# An antibody Fv against SsrA-binding protein

The starting design is an antibody Fv that meets SsrA-binding protein with both of its chains.

Target: MRIADNKKAIFNYHIEERFEAGMVLEGWEVKSVREGKVQLTDGYVVIRGGELFIIGCQINPLGTASTHVRPDSVRTKKLLMHKDEIRRLVGKVEQKGFTLVPLNMHWKAGKVKCEIGLAKGKGEHDKRDTIKDREGKREVERAMKSRSR

Starting design: VH: EVQLQESGPSLVKPSQTLSLTCSVTGDSITDDSWSWIRKFPGNKLEYMGYINYDGNTVYHPSLKSRISITRDTSKNQYYLQLNSVTTEDTATYYCASKRGDVWGAGTTVTVSS VL: DIVLTQSPATLSVTPGDSVSLSCRASQSVDLNLHWYQQKSHESPRLLIKYADIRESGIPSRFSGSGSGTDFTLSINSVETEDFGMYFCQQSHQNPYTFGGGTKLEIK

Co-folded model of the target and the binder:
Amino acid sequence: MRIADNKKAIFNYHIEERFEAGMVLEGWEVKSVREGKVQLTDGYVVIRGGELFIIGCQINPLGTASTHVRPDSVRTKKLLMHKDEIRRLVGKVEQKGFTLVPLNMHWKAGKVKCEIGLAKGKGEHDKRDTIKDREGKREVERAMKSRSR
Amino acid sequence: EVQLQESGPSLVKPSQTLSLTCSVTGDSITDDSWSWIRKFPGNKLEYMGYINYDGNTVYHPSLKSRISITRDTSKNQYYLQLNSVTTEDTATYYCASKRGDVWGAGTTVTVSS
Amino acid sequence: DIVLTQSPATLSVTPGDSVSLSCRASQSVDLNLHWYQQKSHESPRLLIKYADIRESGIPSRFSGSGSGTDFTLSINSVETEDFGMYFCQQSHQNPYTFGGGTKLEIK
């Protein structure tokens, strides 16, 4: 079910709200996602022309460059969300200090989905407290995931 | 807090191999991608290459024949090896996260006889 | 290789001035353009990522703009701590490349 997590998101940001979006992937990207060749920690979500995009999401091609396509491992990828919800996000992002970050990628009904966080940055001492808490939360989250999934 | 620290020789003779170590604390090196970047005299920066979270590497094409970036996950370290150095490899070498948000202090390496 | 050309090479200002630093790419890098500050004897410090996203902990007087080939770093009301070198860097294609830098110095 889970494909990748953005471990840096909790470290760098306070997450105010979460949203789910579909992802538009090329065929080679879907193959790479099945093999877990994804990294989200460099990723950000932007709104352009009333649509959502993820930038900096790295999907590494499998060892075959034989497709006659030049894979771009960090190409900008379109996210799919209902227009009403995108409009609501536009209003929230226009508030000072908010940004959109990918939190995870996961499978849902055979399709790749991305959870997006409405985020506000942390100061340096907040990051130190988060480091201490992150180790504890990882242990709890692993235990809870093994029970419920 | 994530911290990076370079270590290795400050002086290397021409034709020898430059070997540097980056020690990473506060994060697991398998959870991120890690870079080597160097700054030449005259303030020119060069992105030498990086090792991805999955262990695959990407190198600057001009260095590909003599560069190697590796890691040791049990020590939480990654490494630069640059073969057949010349005086033109004299630079300050940095390890950094691929995102660029965390950098080591840098280590100056002089290549001279 | 994607060449990043920064201008001006040197920018002399008085604290309190507002300035703009230019970075031009030889081909489109989309939004994959980042700005660093480097002071003497220090490591580079990430200021702006992906053209206009300020890194956490960076003062709001720093902002970025642009896409494609033309990018600007703006510093509103320069402070004495802002003097030093500024580099742009692209992560659109390998090899990743840096600009030649702009030196921001006191007038």

All structures are computed, and each replacement's effect is likewise predicted rather than measured. H: and L: mark the binder's heavy and light chains, each numbered sequentially, and unprefixed residues are the target's.

H:D27 and H:D31 form salt bridges with K8 and K7 on a helix. H:Y53 lies against the K37–Q39 loop, and H:R99 pairs with D42. L:Y50 covers the strand residues Y44 and I55, while L:L31 rests on R48.

## Round 1

Is L:D30→L, in CDR-L1, likely to gain or lose affinity?

It is likely to lose affinity. The aspartate hydrogen-bonds to T76, which a leucine side chain cannot do. The variant has no reliable pose, so that explanation is tentative.

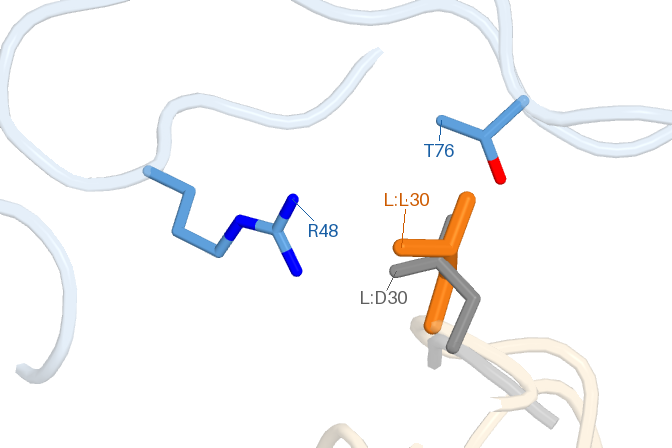
L:D30→L near R48 and T76, with the old side chain gray, the new one orange and target residues blue. The close-ups each come from a single predicted structure, whose polar contacts are dashed; the text follows the consensus of the predictions, so the two can differ.

## Round 2

Does H:D31→T, in CDR-H1, gain or lose predicted affinity?

Neither, so the starting design stays. The salt bridge to K7 goes, and threonine only grazes K8. The binder shifts and L:D30 gains a hydrogen bond to the T76 backbone, which may compensate.

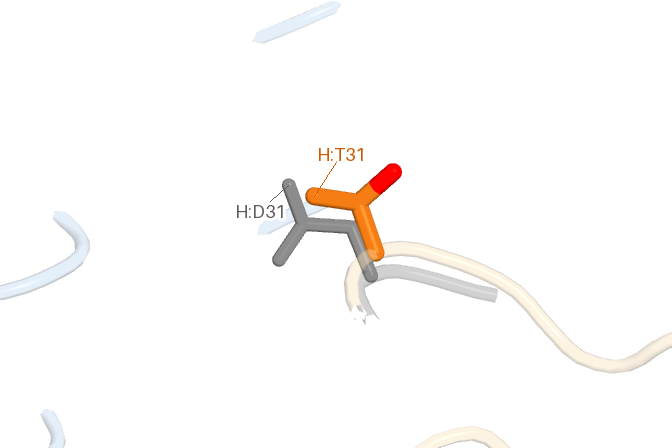
H:D31→T, with the old binder overlaid on the new pose and no target residue near enough to draw.

## Round 3

Is L:Y50→S, in CDR-L2, expected to bind at least as well as the current lead?

No, it is predicted to fall short. Tyrosine lies against Y44, I55 and G56, a patch that serine is probably too small to cover. The variant cannot be placed with confidence.

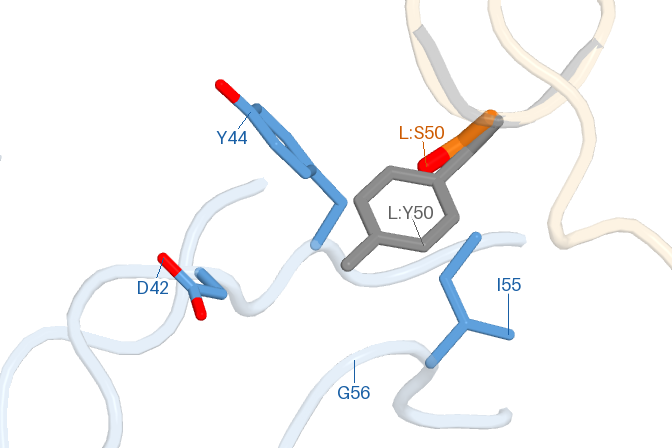
L:Y50→S overlaid on the earlier pose, beside D42, Y44, I55 and G56.

## Round 4

Is predicted binding lower or higher after H:Y53→F, in CDR-H2?

Higher, and this becomes the current lead. Losing the hydroxyl removes hydrogen bonds to N60 and the backbone of K37 and V38, but the ring stays against V38 and Q39. Elsewhere, L:D52 gains a salt bridge with R48. The ring appears to matter more here than the hydroxyl.

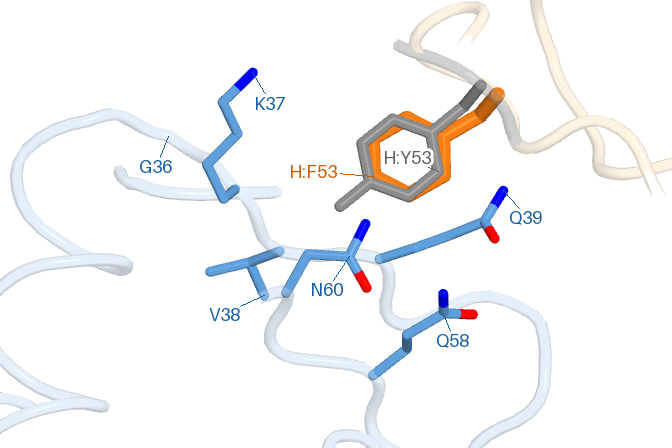
H:Y53→F beside K37, V38, Q39 and N60.

## Round 5

Is the binder predicted to be weaker or stronger with H:R99→Y, in CDR-H3?

Far weaker. Arginine lies against D42 and forms a salt bridge with it, and neutral tyrosine cannot supply that charge. This is the probable cause, though no dependable pose emerges to confirm it.

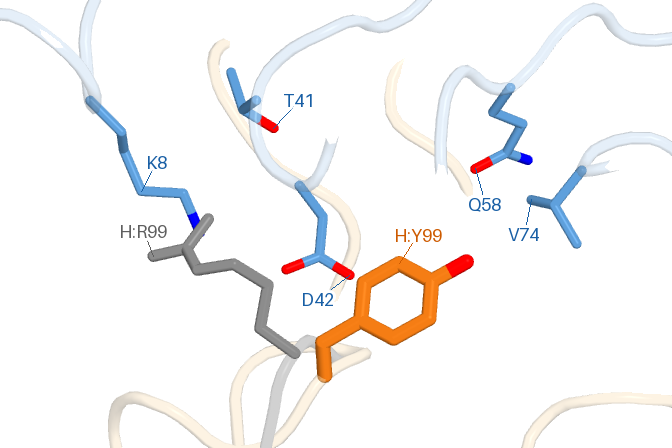
H:R99→Y near K8, T41 and D42.

## Round 6

Is L:E55→M, in CDR-L2, likely to gain or lose affinity?

It is likely to gain a great deal, and it becomes the current lead. Glutamate has no steady target contact, and methionine only brushes Y44. However, the framework residue L:K49 leaves Y44 and forms a salt bridge with D42. Removing a nearby negative charge may free the lysine for that pairing.

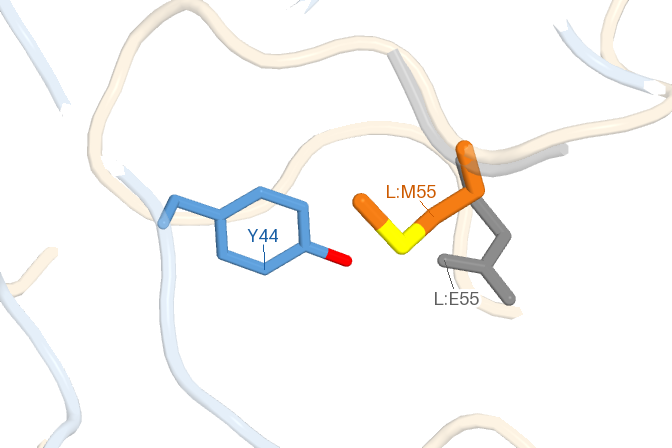
L:E55→M near Y44, with the old binder overlaid on the new pose.

## Round 7

Does H:D32→E/L:P95→K, in CDR-H1 and CDR-L3, gain or lose predicted affinity?

It gains, and both replacements are carried forward. Aspartate only skims Q39 and T41, whereas the longer glutamate hydrogen-bonds to T41. Neither residue at L:95 makes steady contact, but in the shifted pose the neighbouring L:N94 hydrogen-bonds to S73 and rests on V74. Either replacement could be responsible.

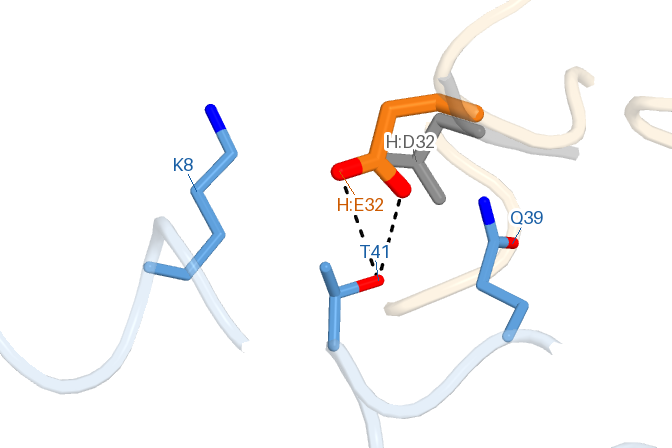
H:D32→E beside K8, Q39 and T41.

## Round 8

Is H:E32→H/H:F53→S expected to bind at least as well as the current lead?

No, it is predicted to fall far short. Histidine loses the T41 hydrogen bond and finds no steady partner. Serine hydrogen-bonds to Q39 but gives up the ring's broad contact with K37–Q39, Q58 and N60. The pose moves, and H:D54 loses its bond to N60. Both replacements plausibly contribute.

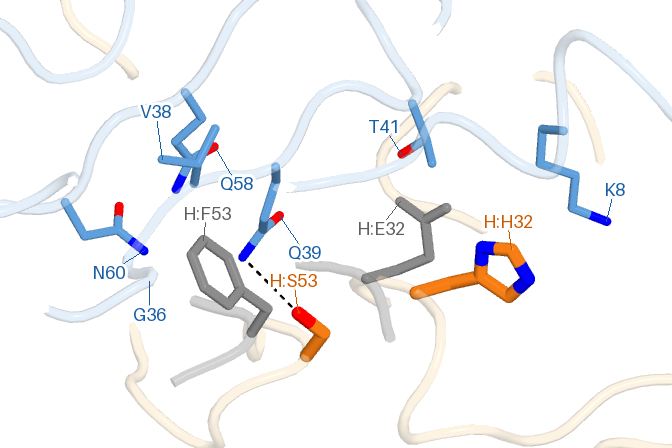
H:E32→H/H:F53→S near V38, Q39, T41, Q58 and N60.

## Round 9

Is predicted binding lower or higher after L:Y50→W?

Lower. Tryptophan keeps the hydrogen bond to the D42 backbone and the packing on D42, Y44 and I55, and it adds G56. But the bond to the D42 side chain disappears and the pose shifts. Since serine also fares worse, the site seems to want tyrosine's particular pairing of ring and hydroxyl.

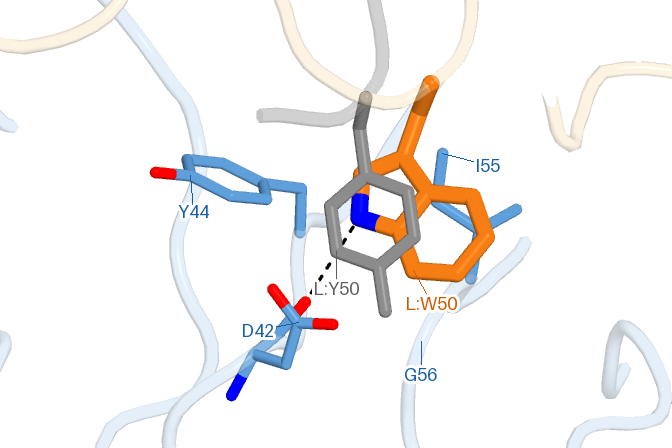
L:Y50→W beside D42, Y44, I55 and G56.

## Round 10

Is the binder predicted to be weaker or stronger with H:E32→H/H:W34→Q?

Weaker. Histidine again forfeits the T41 hydrogen bond and only grazes Q39. Neither residue at H:34 contacts the target steadily, though losing tryptophan could unsettle the binder's own packing. As the pose shifts, H:D101 takes over the K8 salt bridge from H:D27. Histidine at H:32 is suspect, but it is not tested alone.

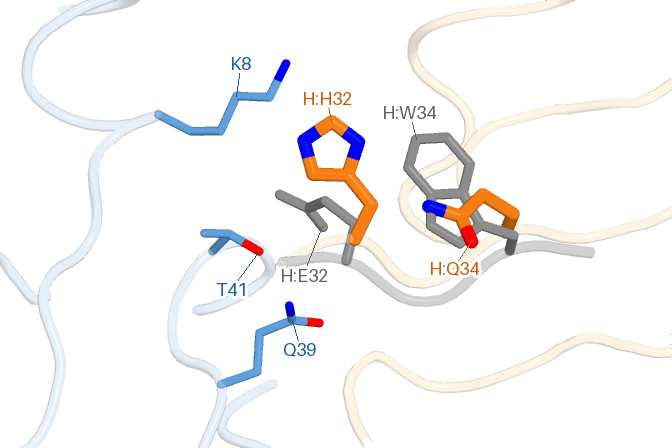
H:E32→H/H:W34→Q near K8, Q39 and T41.

## Round 11

Is H:D54→S/L:L31→M, in CDR-H2 and CDR-L1, likely to gain or lose affinity?

It is likely to lose a great deal. The aspartate's hydrogen bond to N60 dwindles to slight contact, and leucine's packing on V46 gives way to methionine brushing R48. The binder moves, breaking the H:N52 hydrogen bond to Q58, and R48 swaps its salt bridge from L:D30 to L:D52. Both chains lose contacts, so the blame cannot be assigned to one replacement.

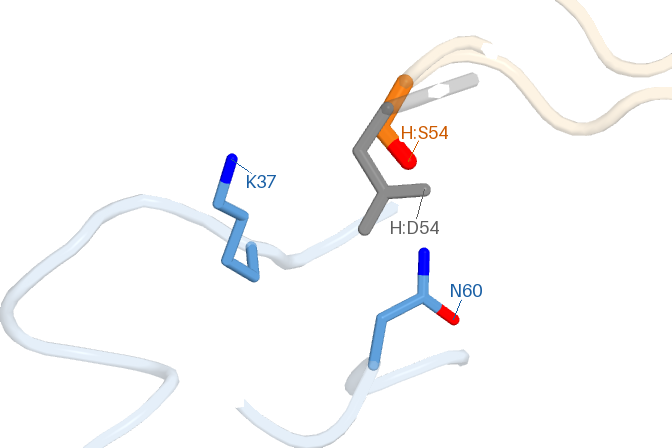
H:D54→S beside K37 and N60.

## Round 12

Does H:D27→E, in CDR-H1, gain or lose predicted affinity?

Neither, so the current lead keeps aspartate. Both acids form a salt bridge with K8 despite a shift in pose, suggesting that this lysine accepts either side-chain length.

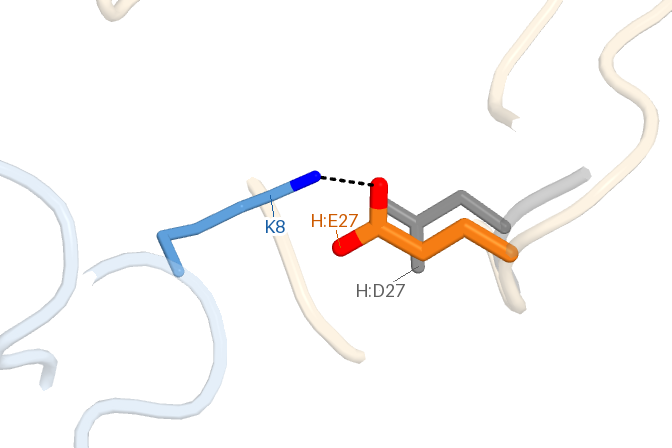
H:D27→E beside K8.

## Round 13

Is L:S91→N, in CDR-L3, expected to bind at least as well as the current lead?

Yes, it is predicted to roughly match it, though it is not carried forward. The pose shifts, but both small polar side chains make only glancing contact with V74, so little seems to be at stake.

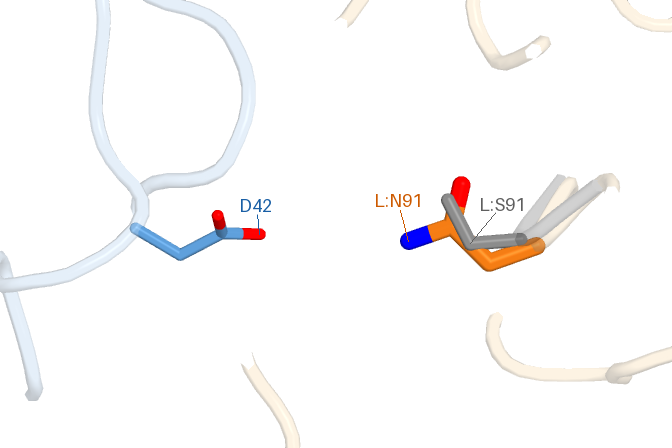
L:S91→N near D42.

## Round 14

Is predicted binding lower or higher after H:N56→D/L:N32→F, in CDR-H2 and CDR-L1?

Higher, and both replacements are kept. H:56 has no steady contact before or after. At L:32, an asparagine with no steady partner becomes a ring lying on I55 and V74. In the shifted pose, L:L31 also packs on I55, H:D54 meets K37, and L:S56 hydrogen-bonds to the K122 backbone. Covering hydrophobic surface is a plausible cause, but phenylalanine is not tested alone.

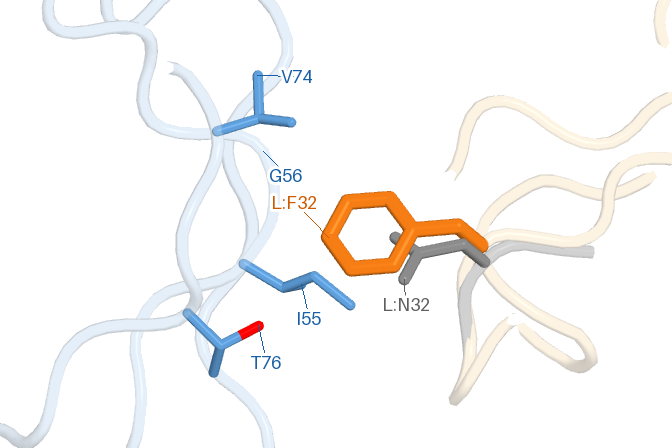
L:N32→F beside I55, G56, V74 and T76.

## What this target wants

The best design combines H:D32→E/H:Y53→F/H:N56→D/L:N32→F/L:E55→M/L:P95→K. It has a confidently modelled interface and is predicted to bind far better than the start.

Final design: VH: EVQLQESGPSLVKPSQTLSLTCSVTGDSITDESWSWIRKFPGNKLEYMGYINFDGDTVYHPSLKSRISITRDTSKNQYYLQLNSVTTEDTATYYCASKRGDVWGAGTTVTVSS VL: DIVLTQSPATLSVTPGDSVSLSCRASQSVDLFLHWYQQKSHESPRLLIKYADIRMSGIPSRFSGSGSGTDFTLSINSVETEDFGMYFCQQSHQNKYTFGGGTKLEIK

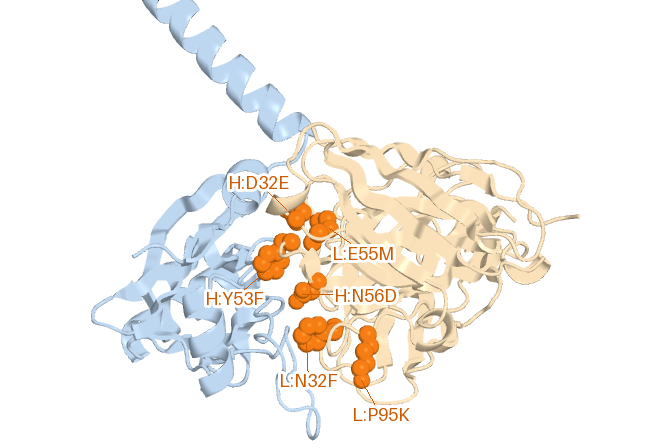
The final complex, with the target pale blue, the binder pale orange and the side chains changed from the start as orange spheres.

The predictions favor aromatic cover in two places: phenylalanine at H:53 on the K37–Q39 loop, and tyrosine at L:50 on Y44 and I55. Hydrophobic L:L31, L:F32 and L:I53 extend the second patch.

Around D42 and T41, they favor basic side chains at L:49 and H:99, with methionine rather than glutamate at L:55. Acids suit L:30 facing R48, H:54 facing K37 and N60, and H:27 facing K8, where either length serves. Glutamate at H:32 reaches T41, though its support comes from paired replacements. H:31 and L:91 tolerate the changes tried.

The predictions argue against leucine at L:30, serine or tryptophan at L:50, and especially tyrosine at H:99. They also disfavor the combinations that put histidine at H:32, remove the H:53 ring, or replace H:D54 and L:L31 together.